User: How can a nanobody grip a surface that mixes charged side chains, nonpolar groups and exposed backbone? The target is the SEP domain of human NSFL1 cofactor p47.

Target sequence: DVHVVLKLWKSGFSLDNGELRSYQDPSNAQFLESIRRGEVPAELRRLAHGGQVNLDMEDHRDEDFV

Starting nanobody: EVQLVESGGGVVQPGGSLRLSCAASGFAISDANLYWYRQAAGIERELIASIRDGEPPSYVDSVKGRFTISRDNSENTMYLQMNSLRAEDTGLYYCTATLRRRLSPKRVRIVQYWGQGTLVTVSS

Computed backbone of the complex, before any changes:
Amino acid sequence: DVHVVLKLWKSGFSLDNGELRSYQDPSNAQFLESIRRGEVPAELRRLAHGGQVNLDMEDHRDEDFV
Amino acid sequence: EVQLVESGGGVVQPGGSLRLSCAASGFAISDANLYWYRQAAGIERELIASIRDGEPPSYVDSVKGRFTISRDNSENTMYLQMNSLRAEDTGLYYCTATLRRRLSPKRVRIVQYWGQGTLVTVSS
């Protein structure tokens, strides 16, 4: 199983303790669109190798990336 | 405990039909977004059909007109009717369900559950 925390910031999102991923990058926009549609993005499905994916989204859009 | 159990897979000749079932337990399928994926050997799983709340069923181009996704809420079961099967439809077919739960005004949890898969072999 895979558990990922996705934090939405003013200018992009981060996965777990990763780097800021810009909202303006088309691949990142597609990643977020999958989530908006109620799907787990293919990137995360590949990490899980067919196991369960748990995605916790946290809204930090009023904050700068830290 | 959430479970999804697929059935109905088998061996069929090209042009044939199969109906897959996905029995759900531990949640009501009316509360979830529901999907069928398939996986051919050596290839990543492919989303092929979906039912999202408030939307008509959706399909990838390769199965449109041949496959029909449906659900029966009273039996808590989702179905995939597959017609005009082709060799390239061979693969392991998975049903999935995605449940979305708001934990707080700023936190949402999305969990995707998977069945074990049912094998479909289309061979001449």
């Amino acid at each position: 199983d895979v558990h990922v925390v996705l934090k939405l910031w003013k200018s992009g999102f981060s996965l777990d303790n990763g780097e800021l991923r810009s909202y303006q990058d088309p691949s990142n926009a597609q990643f977020l669109e999958s989530i908006r549609r109620g799907e787990v993005p293919a990137e995360l499905r590949r990490l899980a190798h067919g196991g369960q994916v748990n995605l916790d989204m946290e809204d930090h859009r009023d904050e700068d990336f830290v | 405990e959430v479970q999804l159990v697929e059935s109905g897979g088998g061996v069929v000749q090209p042009g044939g039909s199969l109906r897959l079932s996905c029995a759900a337990s531990g949640f009501a399928i009316s509360d979830a977004n529901l999907y069928w994926y398939r996986q051919a050997a050596g290839i990543e799983r492919e989303l092929i059909a979906s039912i999202r709340d408030g939307e008509p069923p959706s399909y990838v181009d390769s199965v449109k007109g041949r496959f029909t996704i449906s659900r029966d809420n009273s039996e808590n079961t989702m179905y995939l009717q597959m017609n005009s099967l082709r060799a390239e439809d061979t693969g392991l077919y998975y049903c999935t369900a995605t449940l979305r739960r708001r934990l707080s005004p700023k936190r949402v949890r999305i969990v995707q559950y998977w069945g074990q898969g049912t094998l479909v072999t289309v061979s001449s």

Expert: It has to replace the water around polar groups with suitable partners while fitting against the nonpolar ones. Initially, its CDR3 loop pairs backbone to backbone with the target strand from V53 to D59. All structures and binding changes here are computed, and none is confirmed by measurement. Numbering is sequential along each chain rather than by an antibody scheme, and each step modifies the template, the best design so far.

User: What does K106→L/R109→L do?

Expert: Predicted affinity is essentially unchanged, so the template stays. The leucines rest against target D59 and D56, giving up salt bridges to D62 and D56, which suggests those charge pairs are dispensable here.

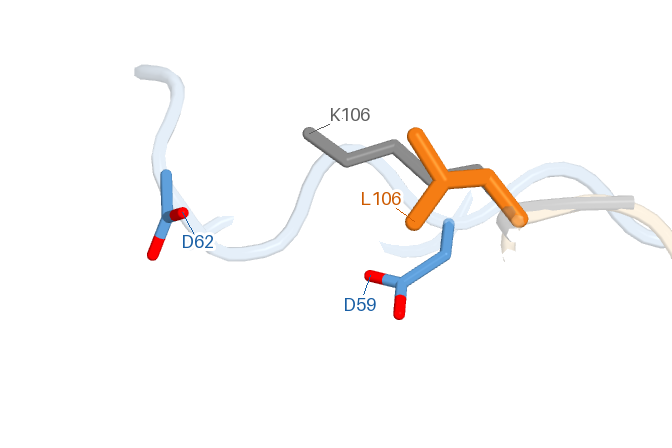
K106→L beside target D59 and D62, with the old side chain gray, the new one orange and target residues blue. Dashes in these pictures mark polar contacts in a single prediction; a bond that most other predictions lack is treated as absent in the text.

User: And R100→L/R107→K?

Expert: It scores level with the template and is set aside. L100 loses a marginal contact with target I35, while K107 adds a salt bridge to target E58 without evident net benefit.

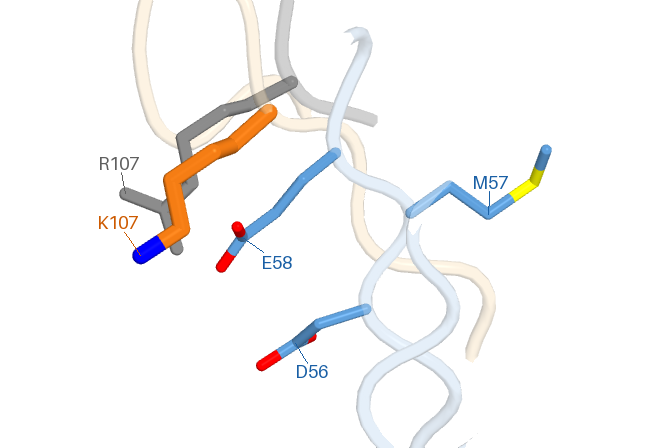
R107→K with target D56, M57 and E58.

User: What about Y35→K/K106→L?

Expert: Predicted binding holds steady, and neither mutation is kept. Binder residue 35 trades a hydrogen bond to the target's G38 backbone for a salt bridge with E39, while L106 forfeits the bridge to target D62.

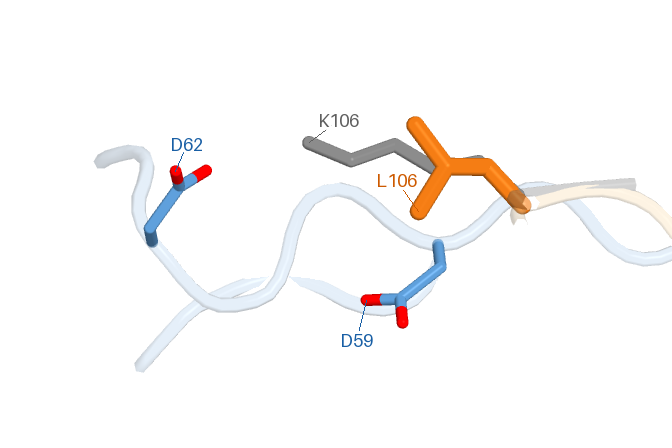
K106→L near target D59 and D62.

User: How does K106→Y/V108→L fare?

Expert: It matches the template in silico and is not adopted. L108 adds packing against target M57, and Y106 loses the bridge to target D62. Both retain their backbone hydrogen bonds, which may explain the tolerance.

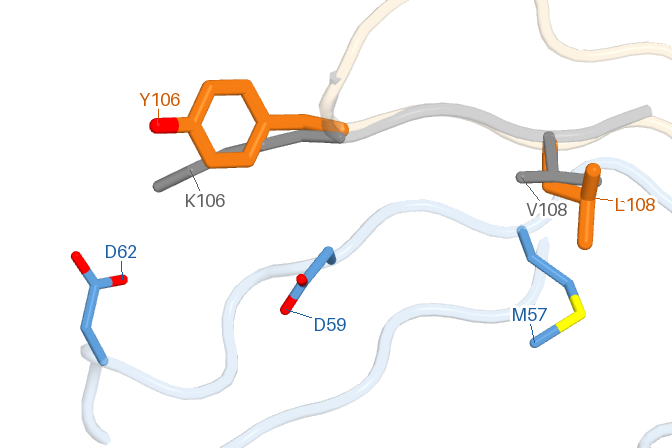
K106→Y/V108→L with target M57, D59 and D62.

User: What happens with Y35→H/I110→Q?

Expert: Predicted affinity increases, and this becomes the template. Q110 stays paired with target L55, and now also touches M57 and hydrogen-bonds to the I35 backbone. Binder H35 rests against target G38, losing tyrosine's hydrogen bond. Glutamine's longer reach may help, but either mutation could be responsible.

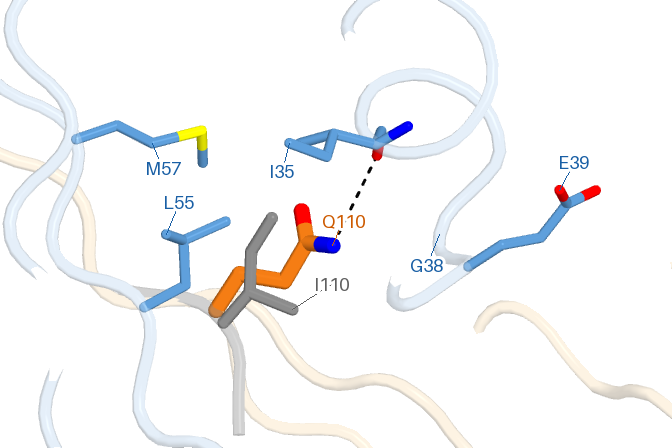
I110→Q among target I35, G38, L55 and M57.

User: And binder S50→G/R100→Y?

Expert: The prediction barely moves, so the template stands. Binder residue 50 has no lasting target contact either way. Y100 loses hydrogen bonds to the backbone of target I35 and R36, perhaps offset by R107 forming a salt bridge with target E58.

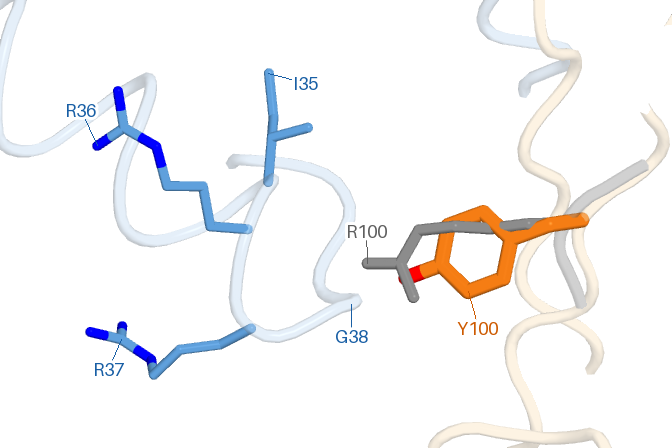
R100→Y beside target I35 through G38.

User: What follows from K106→G/Y113→L?

Expert: The variant is predicted to bind more weakly and is dropped. G106 keeps its backbone bond to target D59 but has no side chain to pack there or reach D62. L113 only grazes target Q52, where tyrosine lies against it. Either loss could matter.

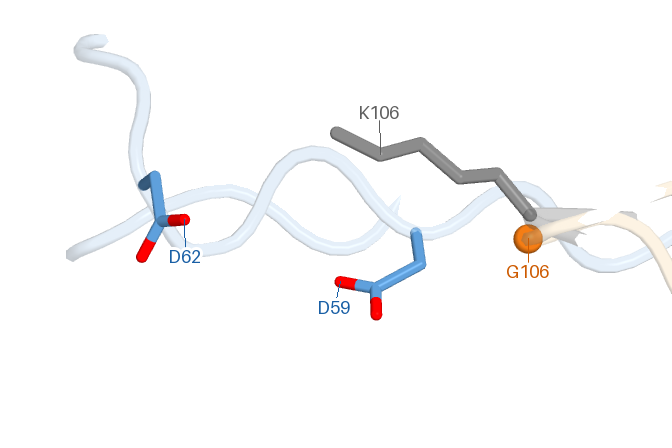
K106→G with target D59 and D62.

User: How about H35→K/R100→W?

Expert: It underperforms in silico and is discarded. W100 exchanges hydrogen bonds to the target backbone for packing against I35, L55 and M57, while binder K35 bonds to the backbone of target R37 and G38. The nanobody also shifts position, so the cause is hard to assign.

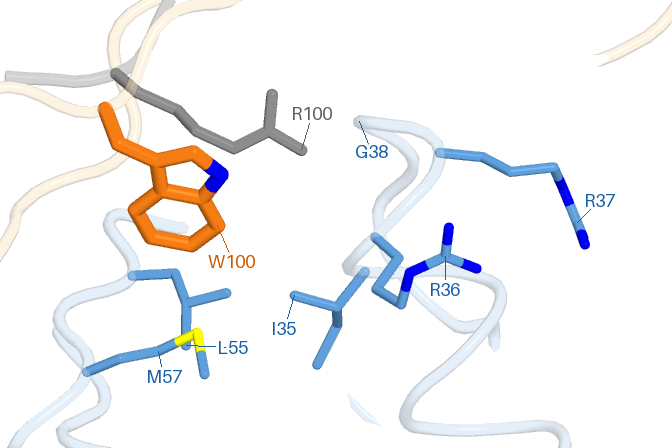
R100→W with target I35, R36, L55 and M57.

User: What does R109→H/Q112→K give?

Expert: Predicted affinity decreases sharply, and the template remains. H109 replaces the salt bridge to target D56 with a hydrogen bond. K112 still touches target V40, but its hydrogen bond moves from that residue's backbone to G38's. Placing a charge beside nonpolar valine may be costly, though this step does not isolate it.

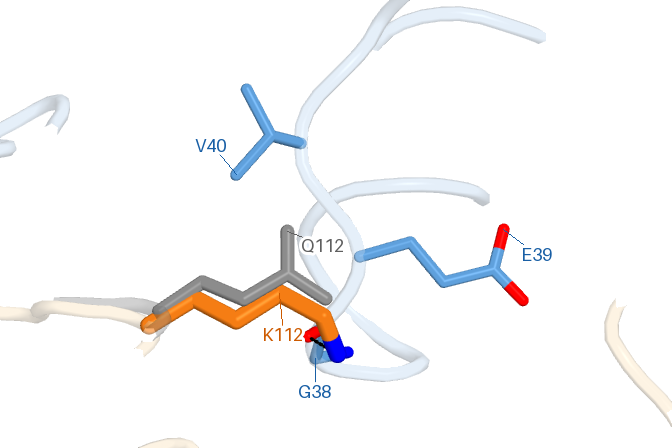
Q112→K beside target G38, E39 and V40.

User: And V111→T/Q112→L?

Expert: This pair outperforms the template in silico and replaces it. T111 hydrogen-bonds to target N54, which valine's side chain cannot do. L112 nestles against target V40, R45 and V53 and restores backbone pairing with V53. Leucine plausibly suits the two valines and the hydrocarbon stretch of the arginine.

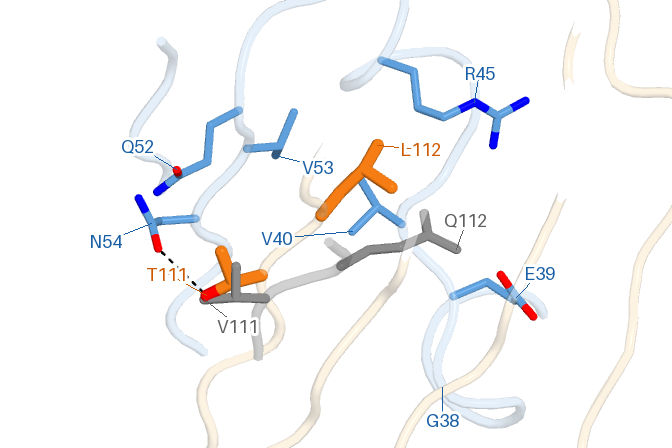
V111→T/Q112→L with target V40, R45, V53 and N54.

User: What about K106→V/L112→V?

Expert: It scores below the template and is not kept. V112 touches target V40 but loses R45 and V53, including the backbone bond, suggesting valine is too short. V106 also gives up side-chain contacts with target D59 and D62.

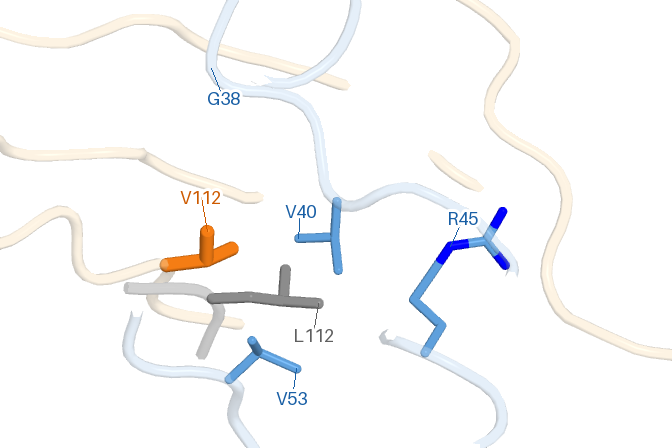
L112→V with target V40, R45 and V53.

User: How does R107→Y/R109→H compare?

Expert: Predicted affinity is similar, leaving the template in place. Both residues swap salt bridges with target D56 for hydrogen bonds. Tolerance of H109 here points toward K112 as the cause of the earlier sharp drop, although the template differs.

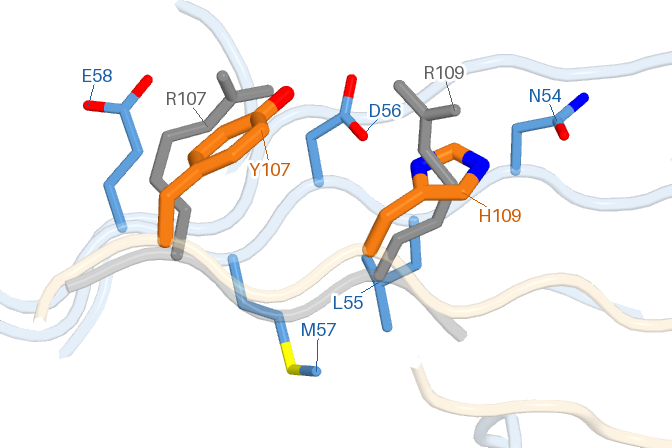
R107→Y/R109→H along target N54 through E58.

User: And H35→K/R107→T?

Expert: The two designs score alike, so nothing carries forward. Binder K35 makes a salt bridge to target E39 in place of a hydrogen bond, while T107 loses a bridge to target D56. These changes may cancel, or both may be minor.

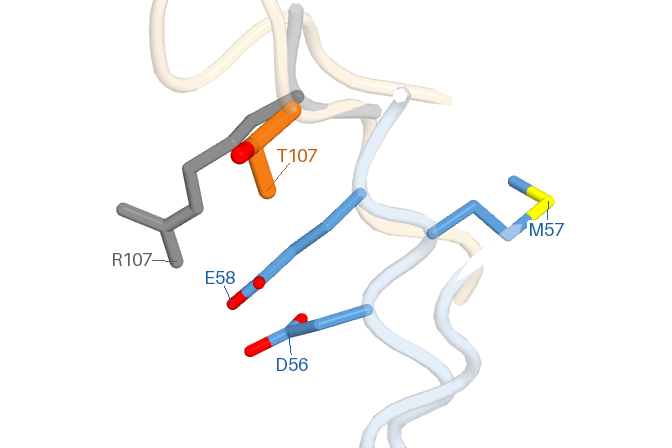
R107→T beside target D56, M57 and E58.

User: What happens with binder R52→E/R109→P?

Expert: It is predicted to bind far more weakly and is rejected. No reliable pose emerges, so only general chemistry can suggest why. Proline removes the salt bridge to target D56 and may distort the paired strand. Glutamate replaces an arginine that contacts target R37, and could be repelled by target E39.

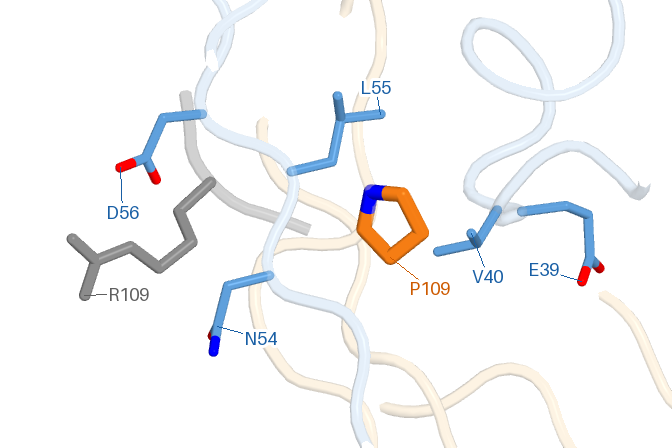
R109→P, laid onto the template's pose, with target N54, L55 and D56.

User: What does L103→M/Q110→Y do?

Expert: It performs about equally in silico, and the template is retained. M103 makes no stable contact, where leucine only brushes target D56. Y110 preserves glutamine's packing against target G38 and M57 but loses its hydrogen bond to the E39 backbone, apparently at little cost.

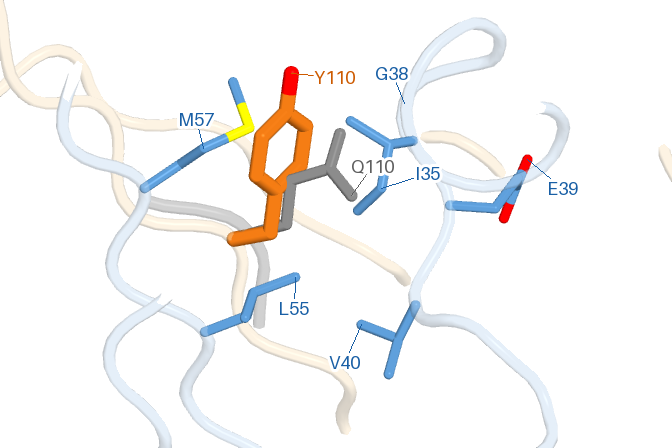
Q110→Y with target G38, E39, L55 and M57.

User: And Q110→I/L112→Q?

Expert: Predicted affinity decreases, so these starting residues are not reinstated. Both pair with the target backbone, but I110 loses packing against target G38 and M57, and Q112 against target R45 and V53. Side-chain fit seems to matter beyond strand pairing.

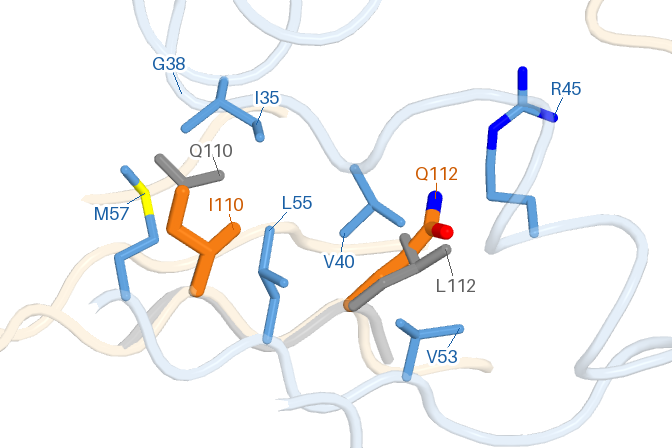
Q110→I/L112→Q with target G38, R45, V53 and M57.

User: How does V108→S/Q110→L fare?

Expert: It is predicted to bind more tightly and becomes the template. L110 settles among target I35, G38, E39, V40 and L55, while S108 keeps its backbone bond to target M57 but stops packing there. Leucine covering this largely nonpolar patch is the likelier cause, though the mutations are not separated.

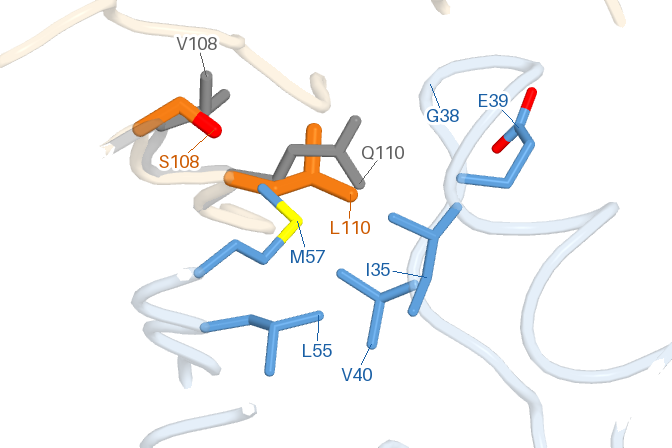
V108→S/Q110→L with target I35, V40, L55 and M57.

User: What about R107→N/L110→F?

Expert: The variant scores below the template, which stays. Residue 107 makes only glancing contacts before and after. F110 lies against target G38 and M57, losing packing with I35, E39, V40 and L55, so the rigid ring probably cannot fit where leucine does.

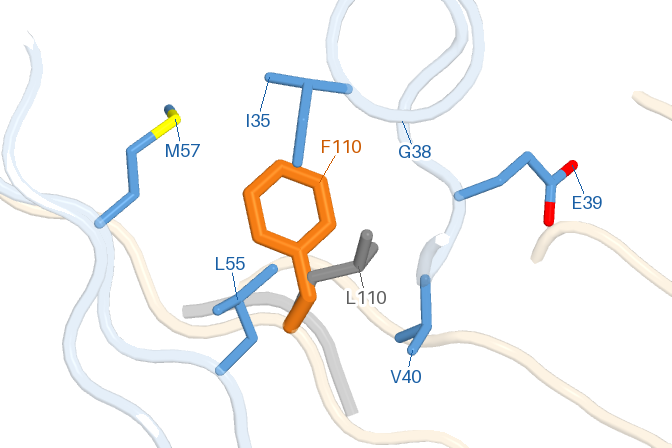
L110→F among target I35, G38, V40, L55 and M57.

User: Which design is best overall?

Expert: The one carrying Y35→H/V108→S/I110→L/V111→T/Q112→L. It scores far above the starting nanobody, and its interface is predicted with confidence.

Final sequence: EVQLVESGGGVVQPGGSLRLSCAASGFAISDANLHWYRQAAGIERELIASIRDGEPPSYVDSVKGRFTISRDNSENTMYLQMNSLRAEDTGLYYCTATLRRRLSPKRSRLTLYWGQGTLVTVSS

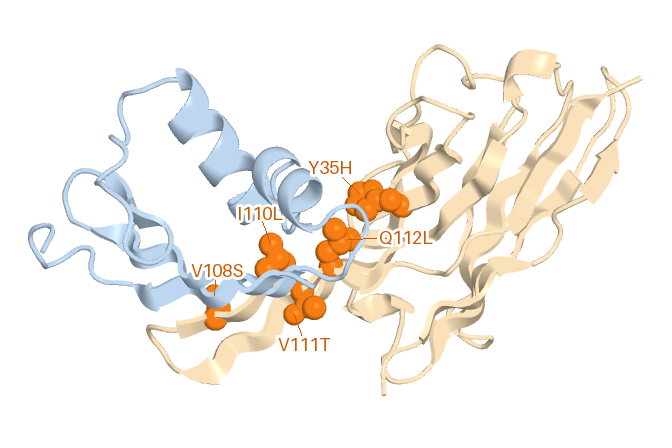
The whole final complex, with the target pale blue, the binder pale orange and side chains that differ from the start as orange spheres.

User: What does this target want from a binder?

Expert: The predictions favor a CDR3 strand whose residues 106, 108, 110 and 112 pair with the backbone of target D59, M57, L55 and V53. Because mutations come in pairs, individual preferences are inferred. Leucine appears best at both 110 and 112, covering nonpolar surface around target V40. Beside them, the favored design has a small hydrogen-bonding residue at 111 for target N54 and tyrosine at 113 against target Q52, while binder H35 offers target E39 a polar partner.

Salt bridges from 106, 107 and 109 look replaceable, and 108 accepts small polar or aliphatic side chains. The predictions argue against proline within the strand, lysine, glutamine or valine at 112, and isoleucine or an aromatic ring in place of L110. They also caution against stripping the packing at 106 and 113 together, or reversing the charge of binder R52.